A surface that mixes charged and nonpolar side chains asks two things of a binder at once: it must shield the greasy patches from water while leaving the neighbouring charges either solvated or paired. The site considered here, on a response regulator transcription factor from Streptomyces, is of this kind. Its helices display leucines among glutamates, lysines and arginines, and an adjoining loop offers a phenylalanine and a stretch of accessible backbone.

Target sequence: MRELSAREREIAHLVGRGLTNKEIGKELFVSSKTVEQHLSHVYEKLALTNRRELRDHVQRGILTQGN

The binder is an antibody Fv with a heavy chain (HC) and a light chain (LC).

Starting design: VH: QVQLVQSGAEVKKPGSSVKVSCKASGGTSDNNGTSWVRQAPGQGLEWMGWILPGDGETNYAQKFQGRVIITADESSNTAYMELNSLKSEDTAVYYCAKQLQSLLDLILRGRSKLSVIWGQGTMVTVSS VL: DIVLTQTPLSLPVSLGDQASISCRSSQSVVDIFGLTNLHWYLQKPGQSPKLLIYKVSNRASGVPDRFSGSGSGTDFTLKISRVEAEDLGVYFCSQSDKELITTFGAGTKLELK

Structure prediction before any mutation:
């Protein structure tokens, strides 16, 4: 797995919780455009194609780590 | 050790404008928003608005809508607050502030972590 | 907008006293994590405000444990168990709504009798 930055990890986890880019931006105090730019890099680094795949990826990882 | 350094004090005439700068240094390159707050002599804190870098989204307190313009230059890590049509009651110290939030600890451990860093303040005096 | 009402506006104390400051909000607002963005700041003369307590009850880095925050809904309290000279100044509460519009209480001046 390519290394995600701290901000990319935060955004990926929030996608896994089901937040929209706007909601993520409000939590991080950044624009939704900035969130979208980070997500584009996350998709590349994790070899994913879309938001649904990322949400599934994180939720499976979170469930494994949380228990 | 993020620091916010603001431009120096200004003396202005009524009807003119002022533009205060706020440069961030010593921290992350994240594009966190910048808030502007002022304080008239002997008075409380008054929120003016914020800007979110990236698309430059702003939100202004209703009192300042139409007179304030908040901008940012991401390449220099500098935010600006411009206040137009100055009146004597605009005499105040103007502060910028940034919130530095670590959400990973909140997500993983349920513990919230927040820092708020304030600039040193810029005195703006409006006199006839 | 949220209106924050602080009481008292002036709080004369002797060093060593317990102090208690109230902040009441016109609205109950929580974020997606169920937390309220209600914060307390201390401002000493000639200085910028400094964060003291965030999200109701969390002490900021370097803040002594004699400071505590509590509350829920619309009623919030800051307590200082034993006032020291360095604690004198003006205390402000703040709250942000869902659109991140922020308001401040009018301030409480903690001063020697």
């Amino acid at each position: 797995m390519r290394e995600l930055s701290a901000r990319e990890r935060e955004i990926a986890h929030l996608v896994g919780r089901g937040l929209t880019n706007k909601e993520i931006g409000k939590e991080l105090f950044v624009s939704s455009k900035t969130v979208e730019q980070h997500l584009s890099h996350v998709y590349e680094k994790l070899a994913l194609t879309n938001r649904r795949e990322l949400r599934d990826h994180v939720q499976r990882g979170i469930l494994t780590q949380g228990n | 050790q993020v620091q916010l350094v603001q431009s120096g004090a200004e003396v202005k005439k009524p009807g003119s404008s002022v533009k205060v700068s706020c440069k961030a240094s010593g921290g992350t390159s994240d594009n966190n928003g910048t808030s502007w707050v002022r304080q008239a002599p002997g008075q409380g804190l008054e929120w003016m608005g914020w800007i979110l870098p990236g698309d430059g989204e702003t939100n202004y307190a209703q009192k300042f809508q139409g007179r304030v313009i908040i901008t940012a230059d991401e390449s220099s890590n500098t935010a600006y607050m411009e206040l137009n049509s100055l009146k004597s009651e605009d005499t105040a110290v103007y502060y910028c502030a940034k919130q530095l939030q670590s959400l990973l600890d909140l997500i993983l451990r349920g513990r919230s972590k927040l820092s708020v860093i304030w600039g040193q303040g810029t005195m703006v005096t409006v006199s006839s | 907008d949220i209106v924050l009402t602080q009481t008292p506006l002036s709080l004369p104390v002797s060093l060593g006293d317990q102090a208690s400051i109230s902040c009441r909000s016109s609205q109950s607002v929580v974020d997606i994590f169920g937390l309220t963005n209600l914060h307390w700041y201390l401002q000493k003369p000639g200085q910028s405000p400094k964060l003291l307590i965030y999200k109701v009850s969390n002490r900021a880095s370097g803040v002594p444990d004699r400071f505590s925050g509590s509350g829920s809904g619309t009623d919030f309290t800051l307590k200082i168990s034993r006032v020291e000279a360095e604690d004198l100044g003006v205390y402000f509460c703040s709250q942000s709504d869902k659109e991140l519009i922020t308001t401040f209480g009018a301030g409480t001046k903690l001063e020697l009798k």

All structures and outcomes here are computed predictions, untested by experiment. Residues are numbered sequentially along each chain, without an antibody numbering scheme, and those with no HC or LC prefix belong to the target. Each mutant is made from and compared with the template, the best design so far.

In the starting model, HC W50, HC L52 and LC L100 gather around the target's F29, while HC N32 and HC G33 form hydrogen bonds to the nearby target backbone. CDR-H3 lies against E10, H13, L14, E27 and L28, and CDR-L1 meets R17, L19 and E27. Salt bridges join HC D30 to R7 and LC E99 to K26.

## Mutant 1: LC K98→H

Carrying LC K98→H, the binder is predicted to bind the target about as before. The lysine, in CDR-L3, only grazes K26, and the histidine does the same. A shorter, largely neutral side chain probably matters little so far out on the rim of the interface. The starting design remains the template.

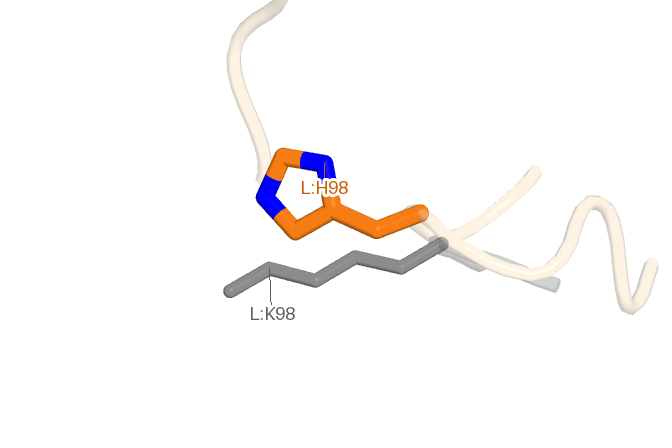
LC K98→H, with the old side chain gray and the new one orange; target residues, blue in close-ups, are here too distant to be drawn. Only one of the repeated predictions is pictured each time, with dashes for its possible hydrogen bonds; the description keeps to bonds found in a majority of the models.

## Mutant 2: HC L52→D

The binder with HC L52→D is a far weaker candidate than the template in the predictions. The leucine, in CDR-H2, rests against F29, V30 and S31, whereas the aspartate mutant has no reliably modelled binding position. A carboxylate is costly to remove from water, and this largely nonpolar stretch probably offers little in return. Leucine stays.

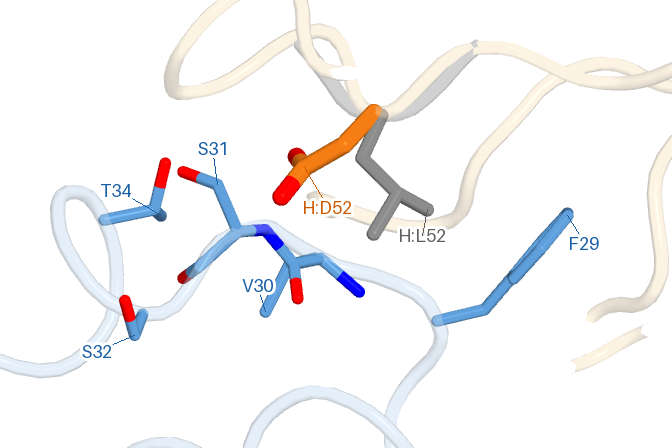
HC L52→D, laid onto the template's pose, beside target residues F29, V30, S31, S32 and T34.

## Mutant 3: LC L100→I

Mutant LC L100→I shows a large loss in predicted affinity. In CDR-L3, the leucine lies against K26 and F29; with isoleucine, the placement of the binder becomes uncertain. The two side chains are isomers of similar hydrophobicity, which points to shape as the cause. Branching next to the backbone may spoil the fit or strain the loop. The mutation is dropped.

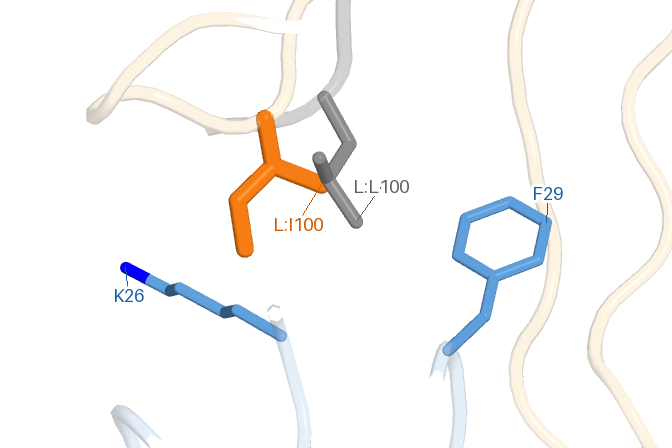
LC L100→I with target residues K26 and F29.

## Mutant 4: HC N32→W

With HC N32→W, the binder is expected to hold the target less tightly. The asparagine, in CDR-H1, forms a hydrogen bond to the backbone of L28. The tryptophan mutant yields no trustworthy complex from which to read new contacts, but its large indole may be hard to accommodate so near the target's main chain. The template is unchanged.

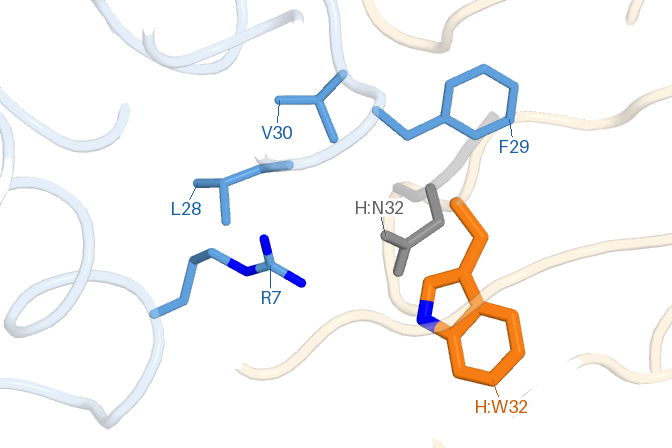
HC N32→W with target residues R7, L28, F29 and V30.

## Mutant 5: HC G33→R

HC G33→R is predicted to reduce affinity relative to the template. This CDR-H1 glycine shares a backbone-to-backbone hydrogen bond with F29, and no dependable arrangement emerges once it is replaced. Such a bond brings two main chains close together, probably leaving too little room for arginine. The loop may also need glycine's conformational freedom. Glycine is retained.

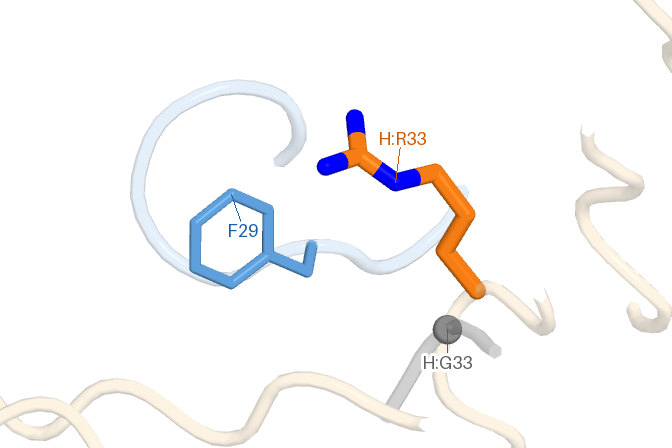
HC G33→R with target residue F29.

## Mutant 6: HC N32→A

If HC N32→A is introduced, predicted binding stays about the same. Alanine gives up the hydrogen bond to the L28 backbone and only brushes F29 and V30. HC Q101 also loses its hydrogen bond to the backbone of E27. The asparagine's bond thus appears dispensable, which makes bulk the likelier reason for the earlier loss with tryptophan. The template keeps asparagine.

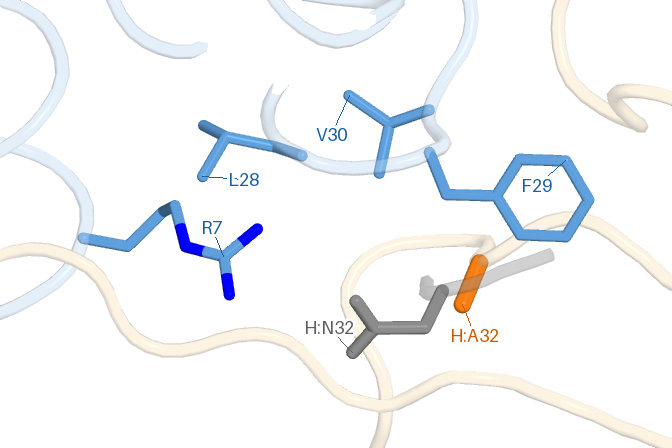
HC N32→A with target residues R7, L28, F29 and V30.

## Mutant 7: LC I32→Y

Given LC I32→Y, the binder is now predicted to bind the target more readily. The isoleucine, in CDR-L1, contacts L19 and E27. Tyrosine retains only the L19 contact in this model, and elsewhere HC Q99 comes to rest on F29. A broad ring with a polar tip may suit a leucine bordered by glutamates, though the contacts alone do not clearly explain the gain. This mutant becomes the template.

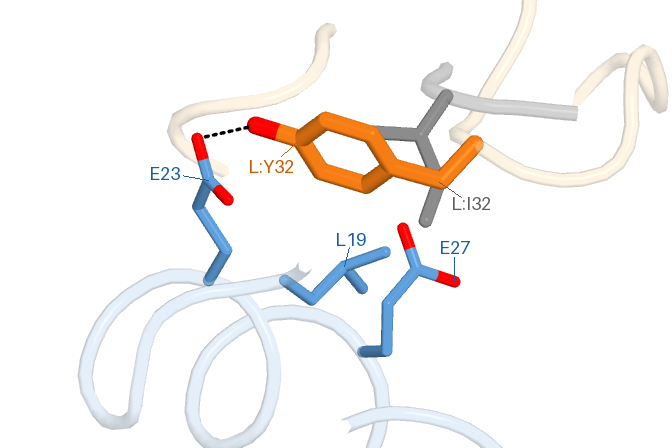
LC I32→Y with target residues L19, E23 and E27.

## Mutant 8: HC S102→N

The binder with HC S102→N is comparable to the template in predicted binding. The serine, in CDR-H3, forms a hydrogen bond to E10, which asparagine scarcely reaches. The contacts of HC Q99 with F29 and HC I107 with E10 also disappear. None of these interactions seems essential, which cautions against crediting the preceding gain to HC Q99. Serine stays.

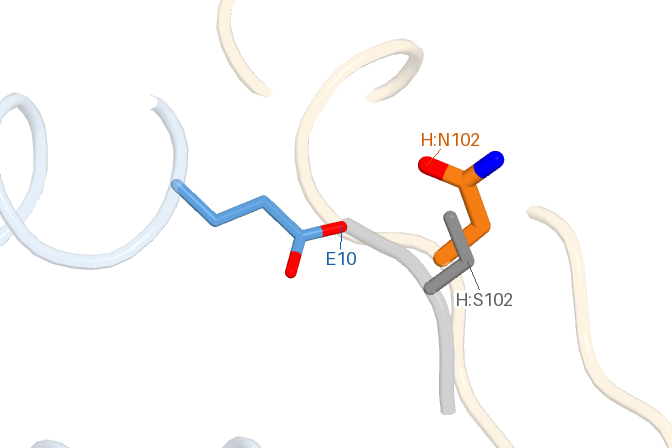
HC S102→N with target residue E10.

## Mutant 9: HC L52→F

Mutant HC L52→F, modelled against the target, suffers a large loss in affinity. Leucine's fit against F29, V30 and S31 gives way to a complex that cannot be placed with confidence. Since phenylalanine is also nonpolar, hydrophobicity alone appears insufficient here, and the rigid ring may be too large for the space. The mutation is discarded.

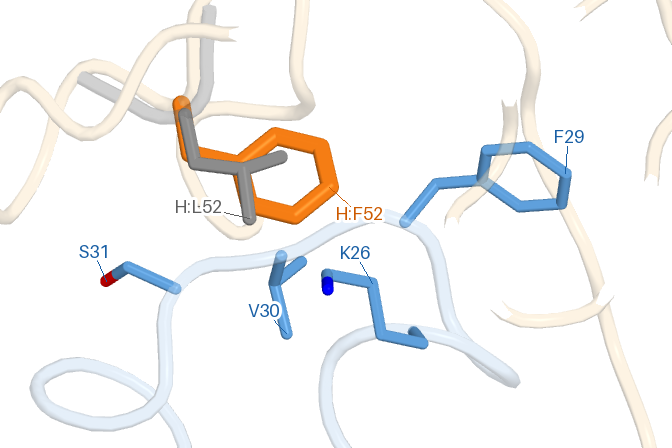
HC L52→F with target residues K26, F29, V30 and S31.

## Mutant 10: HC L52→K

With HC L52→K, the binder is expected to bind far less tightly. Again, no well-defined complex replaces the one in which leucine covers F29, V30 and S31. An acid, an aromatic and a base have now all fared much worse, suggesting that the target loop calls for both the shape and the nonpolar character of leucine. The template stands.

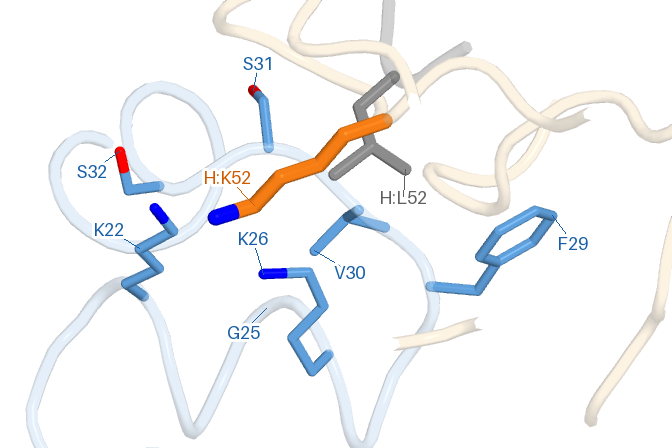
HC L52→K, laid onto the template's pose, with target residues including K26, F29, V30 and S31.

## Mutant 11: LC F33→L

LC F33→L is predicted to enhance affinity relative to the template. The phenylalanine, in CDR-L1, lies against L14 and R17. Leucine keeps L14 but exchanges R17 for L19 and E27, while HC L103 loses contact with E27 and HC I107 with E10. The smaller aliphatic side chain probably settles more snugly between the two target leucines. The mutation joins LC I32→Y in the new template.

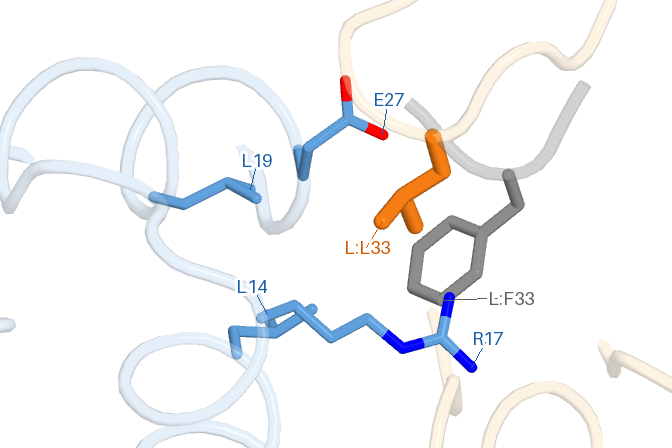
LC F33→L with target residues L14, R17, L19 and E27.

## Mutant 12: HC Q99→M

If HC Q99→M is introduced, computed binding remains much the same. In the present template this CDR-H3 glutamine makes only glancing contact with F29, as does methionine. A more hydrophobic side chain presumably gains little unless it covers more of the ring. Glutamine is kept.

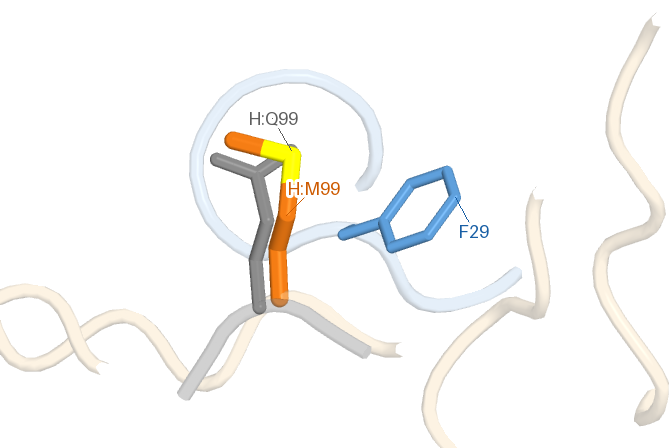
HC Q99→M with target residue F29.

## Mutant 13: HC L100→F

Bearing HC L100→F, the binder is predicted to engage the target about as readily as before. Neither leucine nor phenylalanine at this CDR-H3 position makes a persistent contact with the target, so the added ring apparently has nothing to act on. The mutation is not carried forward.

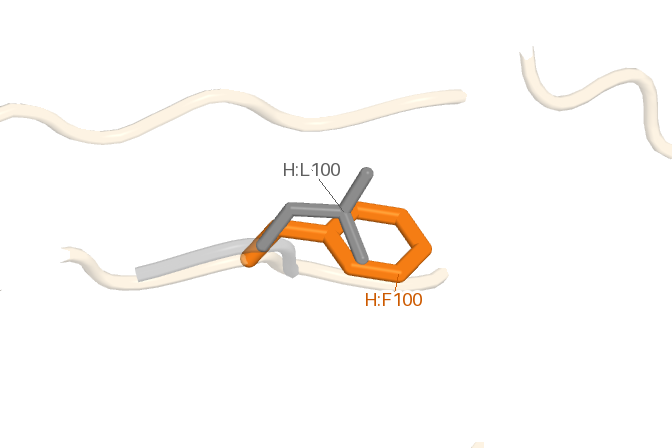
HC L100→F, with no target residue near enough to be drawn.

## Mutant 14: LC Y32→T

The binder with LC Y32→T is predicted to be weaker than the template. With LC L33 now beside it, the tyrosine spreads over L19, E23 and E27, and its backbone forms a hydrogen bond to E27. Threonine keeps only the L19 contact. LC D31 also loses its packing against E27, although HC L103 regains contact there. Threonine and isoleucine are both smaller than tyrosine and branched next to the backbone, and both fare worse, suggesting that the ring's reach matters. Tyrosine stays.

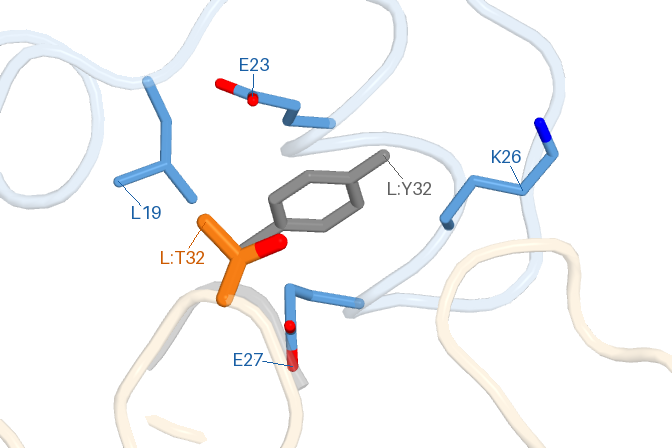
LC Y32→T with target residues L19, E23, K26 and E27.

## Mutant 15: LC L33→R

Mutant LC L33→R shows a large fall in computed affinity. Where leucine contacts L14, L19 and E27, arginine retains only L19. Farther away, HC D30 loses a hydrogen bond to H38, and HC L104 no longer packs against E10. The arginine forms no salt bridge with E27, and an unpaired positive charge on a leucine patch near R17 is probably unfavorable. Leucine is retained.

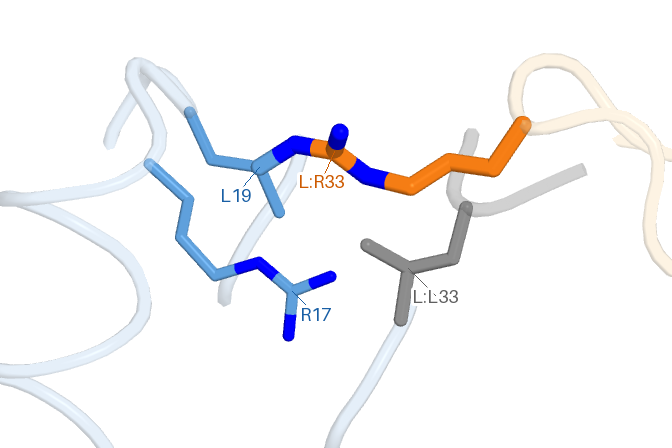
LC L33→R, with the old binder laid onto the new pose, beside target residues R17 and L19.

## Mutant 16: HC S102→R

With HC S102→R, the binder is expected to hold the target much as before. The CDR-H3 serine's hydrogen bond to E10 is replaced by a salt bridge to the same glutamate, but the arginine also brings its positive charge close to R7. The attraction and the repulsion may roughly cancel. The template keeps serine.

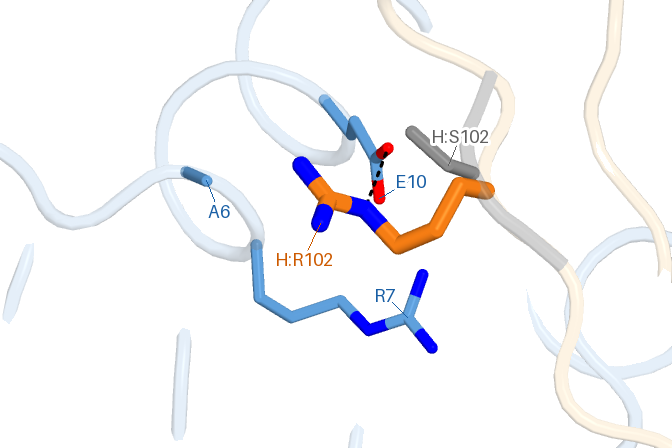
HC S102→R with target residues A6, R7 and E10.

## The resulting design

The best design overall carries LC I32→Y and LC F33→L, adjacent mutations in CDR-L1. It is predicted to bind far better than the starting design, and its interface is modelled with moderate confidence.

Final design: VH: QVQLVQSGAEVKKPGSSVKVSCKASGGTSDNNGTSWVRQAPGQGLEWMGWILPGDGETNYAQKFQGRVIITADESSNTAYMELNSLKSEDTAVYYCAKQLQSLLDLILRGRSKLSVIWGQGTMVTVSS VL: DIVLTQTPLSLPVSLGDQASISCRSSQSVVDYLGLTNLHWYLQKPGQSPKLLIYKVSNRASGVPDRFSGSGSGTDFTLKISRVEAEDLGVYFCSQSDKELITTFGAGTKLELK

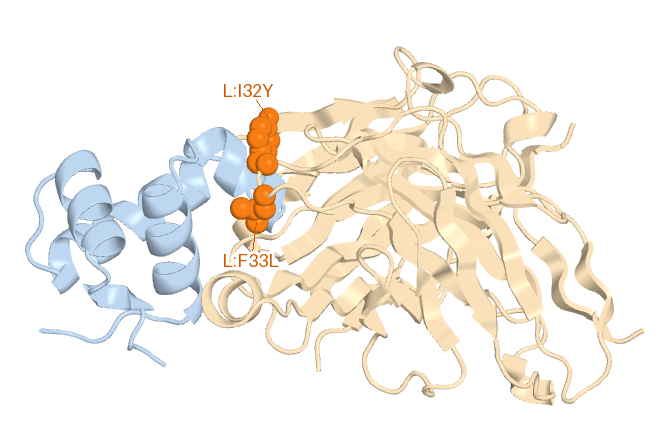
The whole final complex, with the target pale blue, the binder pale orange and the side chains from LC I32→Y and LC F33→L as orange spheres.

## What the site asks of a binder

The predictions favor closely fitted side chains on two nonpolar patches. Around F29, they favor the leucines HC L52 and LC L100, alongside HC W50, whose replacement is untested, and the glycine HC G33, which pairs with the target backbone. Around L14 and L19, they favor the aliphatic LC L33 and the broad ring of LC Y32, which extends to E23 and E27.

Polar contacts surround these patches. In the final model, HC D30 pairs with R7, HC E57 and LC E99 pair with K26, and the backbones of HC L103 and HC L104 form hydrogen bonds to E10, though no mutant isolates their value. The side-chain hydrogen bonds of HC N32 and HC S102 appear replaceable, and the mutations tried at LC K98, HC Q99 and HC L100 make little difference.

The predictions argue against charge at HC L52 or LC L33, against bulk at HC N32 or HC G33, and against a short, branched replacement for LC Y32. They also warn against treating nonpolar residues as interchangeable: beside F29, even phenylalanine for HC L52 or isoleucine for LC L100 carries a large predicted cost.